Side-chain edits to an antibody Fv against a Persicobacter protein

The target is an IPExxxVDY family protein from Persicobacter, possibly a single domain of it: MKKRRLLVENNYDFQLMGIVAPMRAYKMVWYINQAMRIAFAKQKECTVHPFGREPIDISFYTYEAPYGNYRFIENRAVKSPKGEIHYLIPELKEFDFLLYVQGEMHKDYFERLKNGLEQLSIVHYFKIFEVDRIKAKENLIF

The starting Fv, with heavy (HC) and light (LC) chains each numbered sequentially: VH: QVQLQQSGTELKKPGASVKISCKATGYTFSFGDTEWIKQRPGHGLEWIGEIFLDMGATNYNENFKGKATFTANTSSNTVYMQLSSLTSEDSAVYYCARDIDKYGALYWGQGTLVTVSA VL: DIVMTQSQKFMSTSVGDRVSVTCKASQNIYYDLAWYQEKPGQSPKTLIYSASSRHSGVPDRFTGSASGTDFTLTITNVQSEDLAEYFCQQDSVFLRTFGGGTKLEIK

Predicted complex (target, then binder):
Amino acid sequence: MKKRRLLVENNYDFQLMGIVAPMRAYKMVWYINQAMRIAFAKQKECTVHPFGREPIDISFYTYEAPYGNYRFIENRAVKSPKGEIHYLIPELKEFDFLLYVQGEMHKDYFERLKNGLEQLSIVHYFKIFEVDRIKAKENLIF
Amino acid sequence: QVQLQQSGTELKKPGASVKISCKATGYTFSFGDTEWIKQRPGHGLEWIGEIFLDMGATNYNENFKGKATFTANTSSNTVYMQLSSLTSEDSAVYYCARDIDKYGALYWGQGTLVTVSA
Amino acid sequence: DIVMTQSQKFMSTSVGDRVSVTCKASQNIYYDLAWYQEKPGQSPKTLIYSASSRHSGVPDRFTGSASGTDFTLTITNVQSEDLAEYFCQQDSVFLRTFGGGTKLEIK
């Protein structure tokens, strides 16, 4: 008799952007919070287990709104004990920060965030991604 | 090379105010923040706060709220720090500095000596 | 606030020696630490960033290392021009804080 496994589908129903800015994460978050009147808050580092790689610790911030959740993530992991530099999403290593919004109205909130970021000259560059085309996208589920 | 040029030495009486300038010259990155640090003999270094030139947003160490006020003239790439209601405890060298890399290293101005004496 | 402690206020050494300046953080700051050199009559200059990376133009006799919350600036083959005060600074969270400094004298 063949065992049936419950299939759990990973939820990639969120909007994602990468940000290039010459600033430490906590300064960038403070600036975003002031400029957009939102309240990203630092979370305890999370250990992520990338497929085929050593575990990495990721620094990130969250903002919980009534209709959506925002994450602001340092793409560069905390240095390993050996001093090695790793990335949450290696194919996006040119981006200092990854920002996403998830929730019932995430597309509308993401558009407002995008428009707000366009007004910030400290943001050198940002790019909106189709998450399905990112190889390491499962690393974003933490 | 990056240079932060500060205004010169100030001698003040208690109760006065002083305004220190910091002008960035010799580099192409004009965006970012300018930070201010107090160095008093025997008390080490204290971070006062920062101003983001782009939007004029300010962030102060709680210990300096009401003491220090930052302003900027973006057309001249110059920031100012005003210290109000001076006391002898405000006698120090004041540095402006910029963090233009993402690793938290600072480039320092030459310092401005402020002396407050009766 | 993150307190940065440099327990040695003064150190004396000779040209050619090896000396270590230590700095301890009151909580985990990962590798978010810089070392500065302040020579008499000069403003501070960056030696080390990210705990162990040398700033451009800094001689390789200056090295930084970290073990937990303990940070070390090591100067090998000390030169007479290394007469300075050395201090650490953390930039892990809002509100930069600095060590009290270590004055290095060269005999």
């Amino acid at each position: 008799m063949k065992k049936r496994r419950l299939l759990v589908e990973n939820n990639y129903d969120f909007q994602l952007m990468g940000i290039v800015a010459p600033m430490r994460a906590y300064k960038m978050v403070w600036y975003i919070n002031q400029a957009m009147r939102i309240a990203f808050a630092k979370q305890k580092e999370c250990t992520v287990h990338p497929f085929g790689r050593e575990p990495i610790d990721i620094s990130f911030y969250t903002y919980e709104a009534p209709y959506g959740n925002y994450r602001f993530i340092e793409n560069r992991a905390v240095k390993s004990p050996k001093g090695e530099i790793h990335y949450l999403i290696p194919e996006l290593k040119e981006f200092d920060f990854l920002l996403y919004v998830q929730g019932e109205m995430h597309k509308d909130y993401f558009e407002r965030l995008k428009n707000g970021l366009e007004q910030l000259s400290i943001v050198h560059y940002f790019k909106i991604f189709e998450v399905d085309r990112i190889k390491a996208k499962e690393n974003l589920i933490f | 090379q990056v240079q932060l040029q500060q205004s010169g030495t100030e001698l003040k009486k208690p109760g006065a105010s002083v305004k220190i300038s910091c002008k960035a010259t010799g580099y192409t990155f004009s965006f970012g923040d300018t930070e201010w640090i107090k160095q008093r003999p025997g008390h080490g270094l204290e971070w006062i706060g920062e101003i983001f030139l782009d939007m004029g947003a300010t962030n102060y160490n709680e210990n300096f709220k009401g003491k220090a006020t930052f302003t900027a003239n973006t057309s001249s790439n110059t920031v100012y720090m005003q210290l109000s209601s001076l006391t002898s405890e405000d006698s120090a060298v004041y540095y402006c500095a910029r963090d233009i890399d993402k690793y938290g290293a600072l480039y320092w101005g030459q310092g401005t000596l402020v002396t407050v004496s009766a | 606030d993150i307190v940065m402690t440099q327990s040695q206020k003064f150190m004396s050494t000779s040209v050619g020696d090896r000396v270590s300046v230590t700095c301890k953080a009151s909580q985990n700051i990962y590798y978010d630490l810089a070392w500065y050199q302040e020579k008499p009559g000069q403003s501070p200059k960056t030696l080390i960033y990210s705990a162990s990376s040398r700033h451009s133009g800094v001689p390789d006799r200056f090295t930084g290392s970290a073990s937990g919350t303990d940070f070390t600036l090591t100067i090998t083959n000390v030169q007479s021009e290394d007469l300075a005060e050395y201090f650490c600074q953390q930039d892990s969270v809002f509100l930069r804080t600095f060590g009290g400094g270590t004055k290095l004298e060269i005999k």

However plausible, the structures and binding effects described here are computed predictions, not measurements.

The first mutant is HC K102Y/LC R96L. HC Lys102 forms a salt bridge with target Asp96, while LC Arg96 sits near the like-charged target Lys27. Following these edits, the target is predicted to be bound far worse than by the starting design. No reliable pose emerges. Losing the salt bridge may outweigh any relief from repulsion, though the edits cannot be separated.

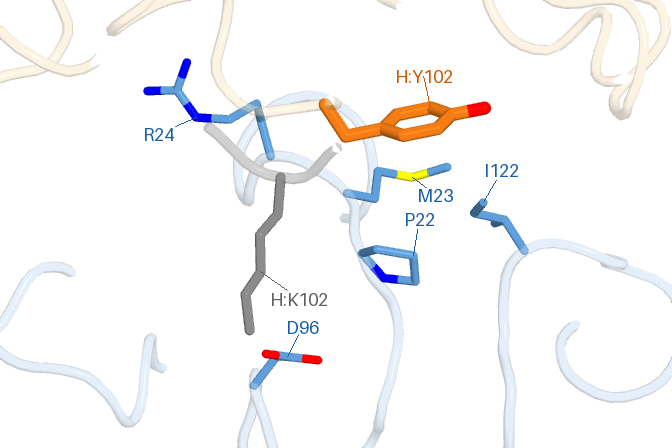
HC K102Y near target Met23, Arg24 and Asp96, with the old side chain gray, the new one orange and the target's residues blue. Throughout, dashed lines are the polar contacts of just the one model drawn; a bond that most other predictions lack is treated as absent in the text.

In HC T58Q/LC Y31V, HC Thr58 only grazes target Trp30, and LC Tyr31 rests against target Lys79. The predicted binding outcome, relative to the starting design, is a loss. The placement of the Fv becomes uncertain. Short, branched valine may fit the tyrosine's site poorly, but the glutamine could also be responsible.

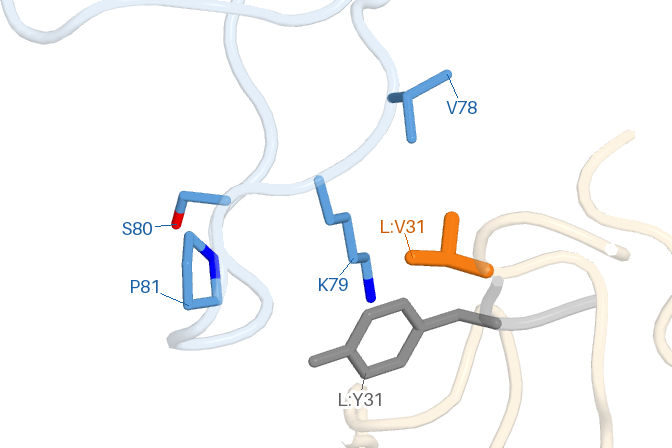
LC Y31V beside target Val78, Lys79, Ser80 and Pro81.

HC E35Q/LC S92Y replaces HC Glu35, which pairs with target Lys27, and LC Ser92, which brushes target Arg24 and Tyr26. The predicted verdict is a severely impaired binder. The model finds no dependable pose. One edit removes a complementary charge, and the other may crowd the interface with a large ring.

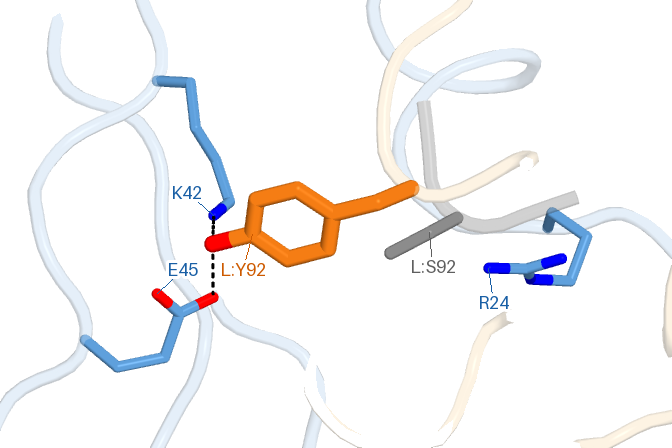
LC S92Y with target Arg24, Lys42 and Glu45.

HC E35S/LC S52D changes the same glutamate along with LC Ser52, which lies just within reach of target Lys79. On the computed evidence, this is a non-event for binding, and neither edit is kept. HC Ser35 has no steady contact, while LC Asp52 forms a salt bridge with target Lys79. HC Phe52 shifts from target Met23 to Lys27, and LC Asp91 loses its hydrogen bond to target Tyr26. The new bridge may offset the lost one, or HC Glu35 may be dispensable because neighboring acids also engage that lysine.

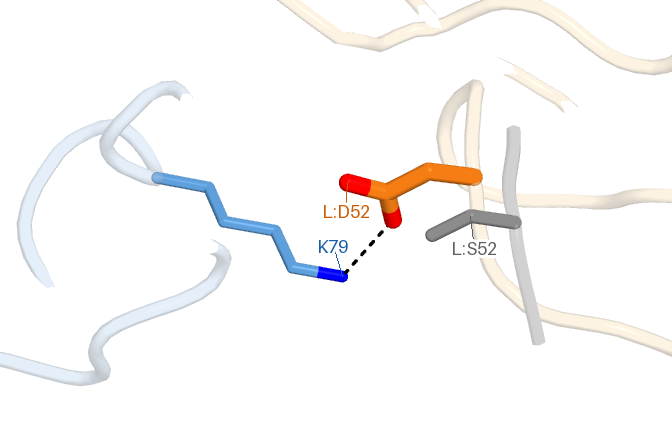
LC S52D beside target Lys79.

In LC Y30K/V93D, LC Tyr30 hydrogen-bonds to target Glu45 and lies against it and Val78, while LC Val93 skims target Tyr26. The prediction flags an affinity gain, and this becomes the best design so far. LC Lys30 forms a salt bridge with target Glu45, and LC Asp93 still only skims Tyr26. A charged partner plausibly suits the glutamate better than a hydroxyl does, although the gain belongs to both edits together.

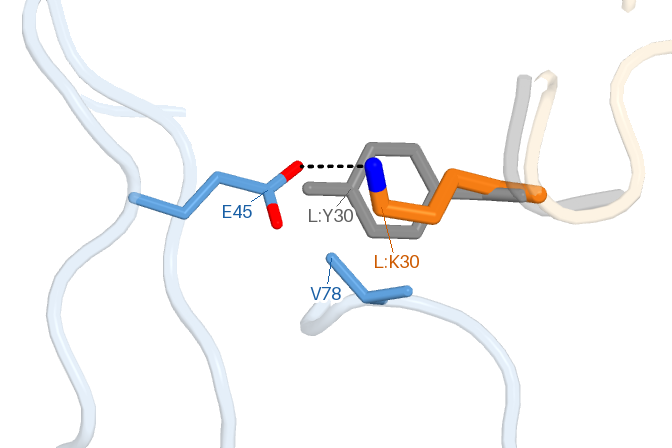
LC Y30K with target Glu45 and Val78.

HC F31A removes a ring that leans on target Ser121. The model suggests that affinity stays about where it was, so the phenylalanine is retained. Alanine still touches target Ser121 and also meets Ile122, implying that the ring contributes little.

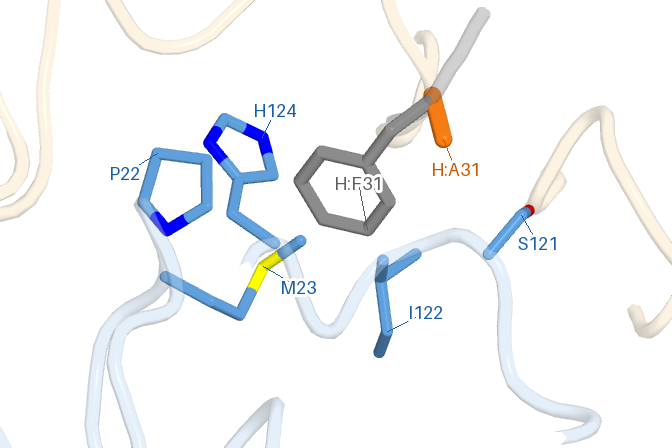
HC F31A near target Ser121, Ile122 and His124.

HC Y103R replaces a tyrosine that lies against target Arg76 and hydrogen-bonds to it. Following this edit, the target is expected to be bound much worse than by the best design so far. No convincing pose remains. The likely reason is that a neutral ring can accommodate the target's arginine, whereas another positive charge repels it.

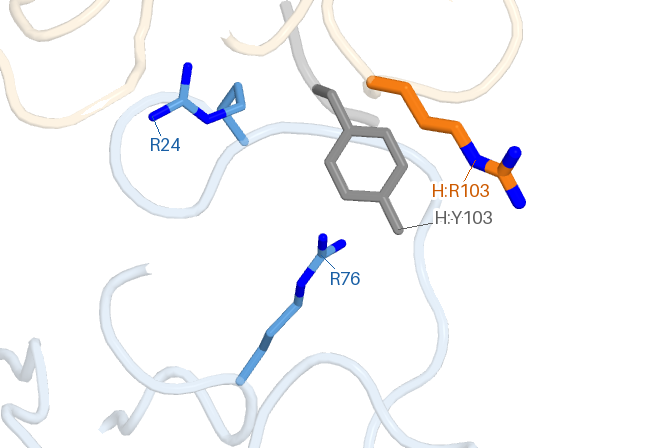
HC Y103R, laid onto the earlier design's pose, with target Arg24 and Arg76.

In HC D99Y/K102Y, HC Asp99 at this stage makes only slight contact with target Lys27, while HC Lys102 touches target Met23 and pairs with Asp96. Against the best design so far, the computed outcome is a large loss. The complex has no well-defined pose. Bulky rings replace both charges in this loop, probably spoiling its fit and its electrostatic match.

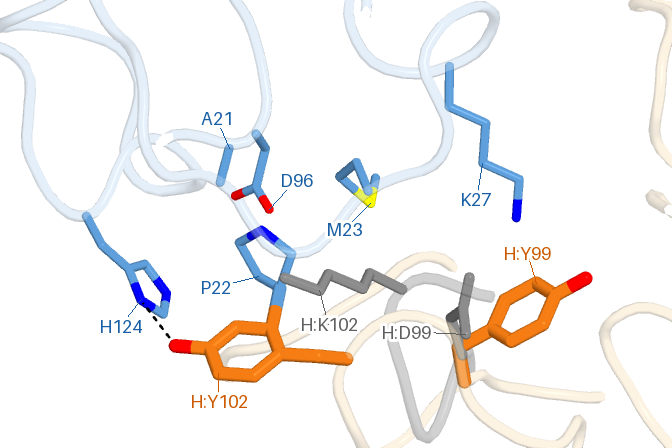
HC D99Y/K102Y with target Met23, Lys27, Asp96 and His124.

HC M55I alters a methionine that nestles against Tyr31 and Ala35 on a target helix. The model's verdict is an improved binder, and the edit is carried forward. Isoleucine keeps these partners. Nearby, HC Phe52 gains contact with target Ile122 and HC Ala57 with target Gln34, while HC Asp54 loses its packing against target Ser121. A less flexible hydrophobic side chain may seat the loop better on the helix.

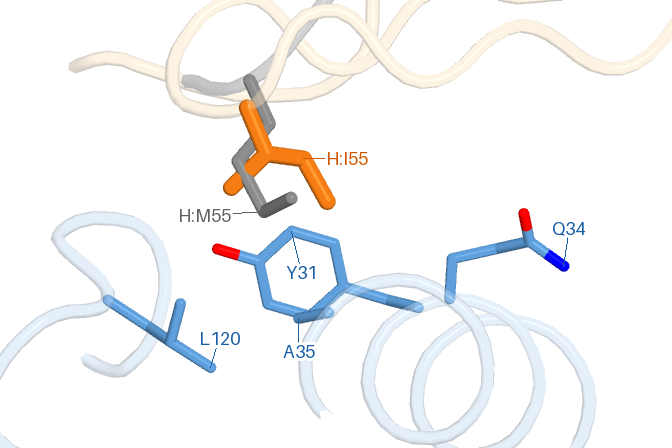
HC M55I with target Tyr31, Gln34, Ala35 and Leu120.

HC D54G/K102Y removes HC Asp54, which hydrogen-bonds to target Tyr31 and Ser121, together with the lysine that pairs with target Asp96. As modelled, this is a heavy loss for binding. No trustworthy pose is found. Glycine gives up the side-chain hydrogen bonds and may loosen the loop. However, every mutant containing HC K102Y fares this badly, which casts suspicion on the tyrosine without isolating it.

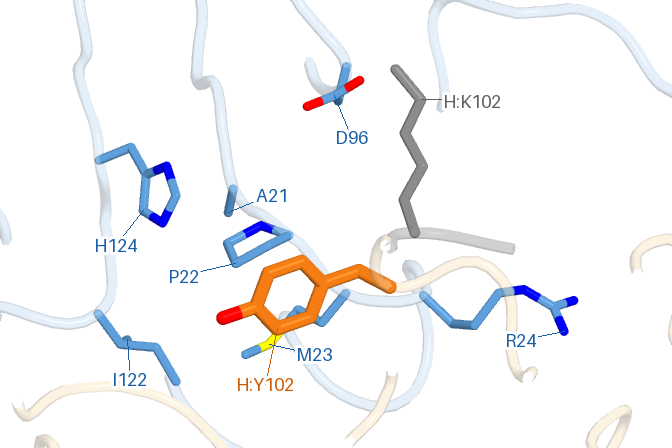
HC K102Y, laid onto the earlier design's pose, near target Met23, Arg24 and Asp96.

In HC N59S/LC D91E, HC Asn59 rests on target Trp30, while LC Asp91 forms a salt bridge with target Arg24 and hydrogen bonds with Arg24 and Tyr26. The flag here is a predicted loss of affinity. Yet both new residues retain those contacts, and LC Glu91 adds a salt bridge to target Lys27. The contacts do not explain the decline, and an extra ion pair is no guarantee of a gain.

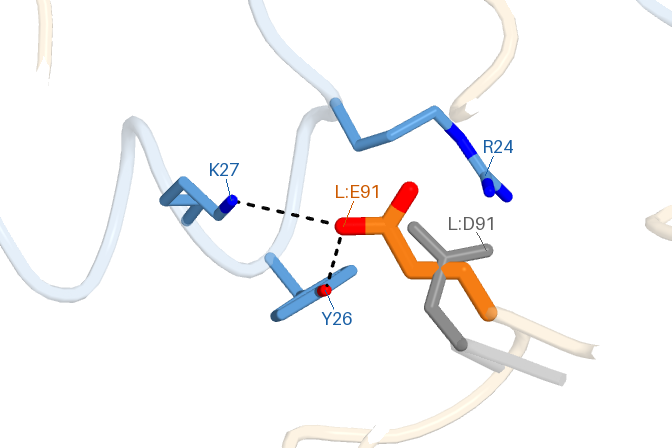
LC D91E with target Arg24, Tyr26 and Lys27.

HC F52Q/LC D32E changes HC Phe52, which sits among target Met23, Lys27, Trp30, Tyr31 and Ile122, and LC Asp32, which pairs with target Arg24. The model puts affinity far lower than before. It settles on no clear pose. Polar glutamine is probably a poor substitute in this largely hydrophobic patch, though the longer acid may also disturb the arginine pairing.

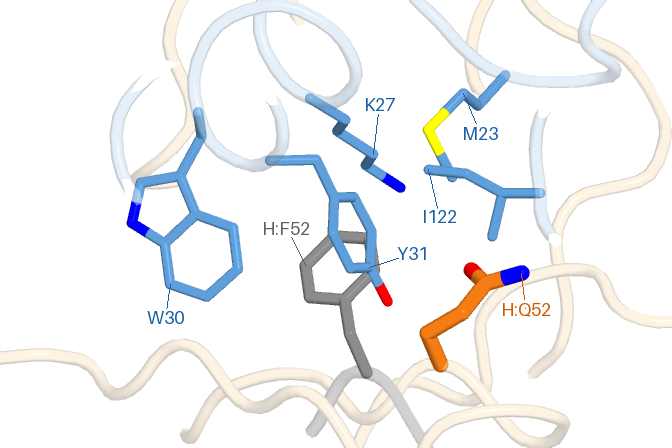
HC F52Q among target Met23, Lys27, Trp30, Tyr31 and Ile122.

In HC F31R/K102R, HC Phe31 now has only glancing contact with target Ser121 and Ile122, and HC Lys102 still meets target Met23 and Asp96. With these edits, the target is predicted to be bound better than by the best design so far, and both are kept. HC Arg31 lies against target His124 and hydrogen-bonds to it. HC Arg102 preserves the lysine's contacts and adds target Pro22, despite approaching the like-charged target Arg76. Unlike tyrosine, arginine broadens the contact while keeping the charge, which may help, but either edit could account for the gain.

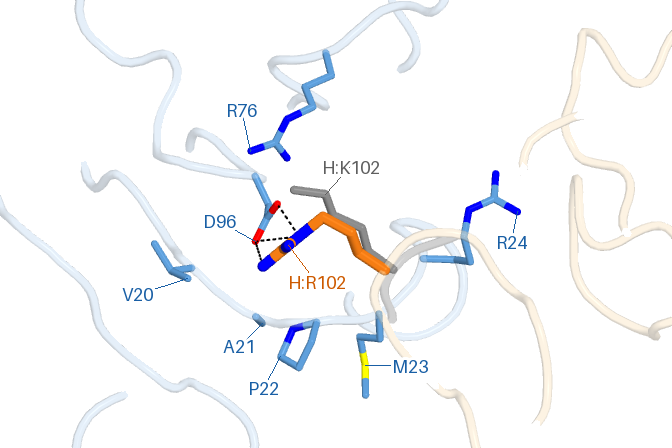
HC K102R with target Pro22, Met23, Arg76 and Asp96.

LC Y31N replaces a tyrosine that now lies along target Val78, Ser80 and Pro81. The predicted outcome against the best design so far is a wash, and the edit is not kept. Asparagine still touches target Val78 and Pro81, and LC Ala66 and Phe71 come into contact with that proline, while HC Arg31 loses its hydrogen bond to target His124. The ring appears dispensable, so the earlier loss with valine may reflect its branching, its lack of polarity or the accompanying edit.

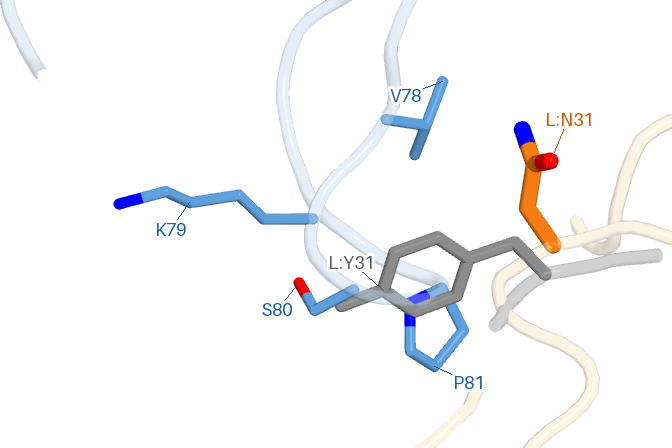
LC Y31N beside target Val78, Lys79, Ser80 and Pro81.

The best design overall carries HC F31R/M55I/K102R and LC Y30K/V93D, and is predicted to bind far better than the start: VH: QVQLQQSGTELKKPGASVKISCKATGYTFSRGDTEWIKQRPGHGLEWIGEIFLDIGATNYNENFKGKATFTANTSSNTVYMQLSSLTSEDSAVYYCARDIDRYGALYWGQGTLVTVSA VL: DIVMTQSQKFMSTSVGDRVSVTCKASQNIKYDLAWYQEKPGQSPKTLIYSASSRHSGVPDRFTGSASGTDFTLTITNVQSEDLAEYFCQQDSDFLRTFGGGTKLEIK

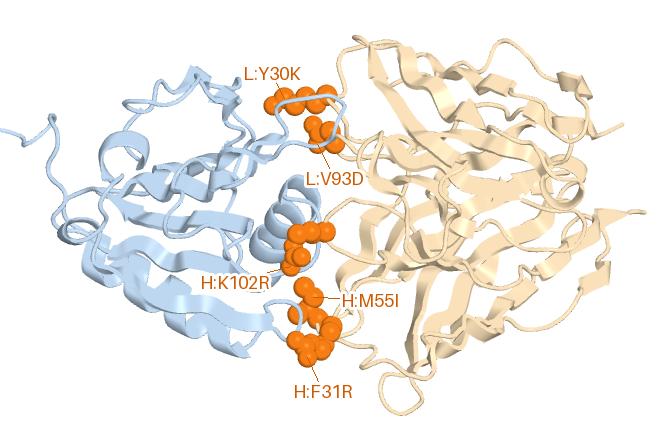
The whole final complex, with the target pale blue, the binder pale orange and the side chains that differ from the start as orange spheres.

For this target, the predictions favor charges matched site by site. In the confidently modelled final complex, HC Asp33, Glu35, Glu50 and Asp99 surround target Lys27, while LC Asp32 and Asp91 hold target Arg24, and LC Asp93 now reaches target Lys42. Positive side chains suit LC position 30, facing target Glu45, and HC position 102, facing target Asp96. The target's helical patch around Trp30 and Tyr31 favors an aromatic ring at HC 52 and isoleucine at HC 55, with HC Asp54 supplying hydrogen bonds beside them. HC 31 and LC 31 each tolerate a smaller residue in place of the ring.

The clearest thing to avoid is arginine at HC 103, near target Arg76. The predictions also weigh against tyrosine at HC 99, HC 102 or LC 92, glutamine at HC 52, glycine at HC 54 and longer acids at LC 32 or 91, although each of these is tested only alongside another edit.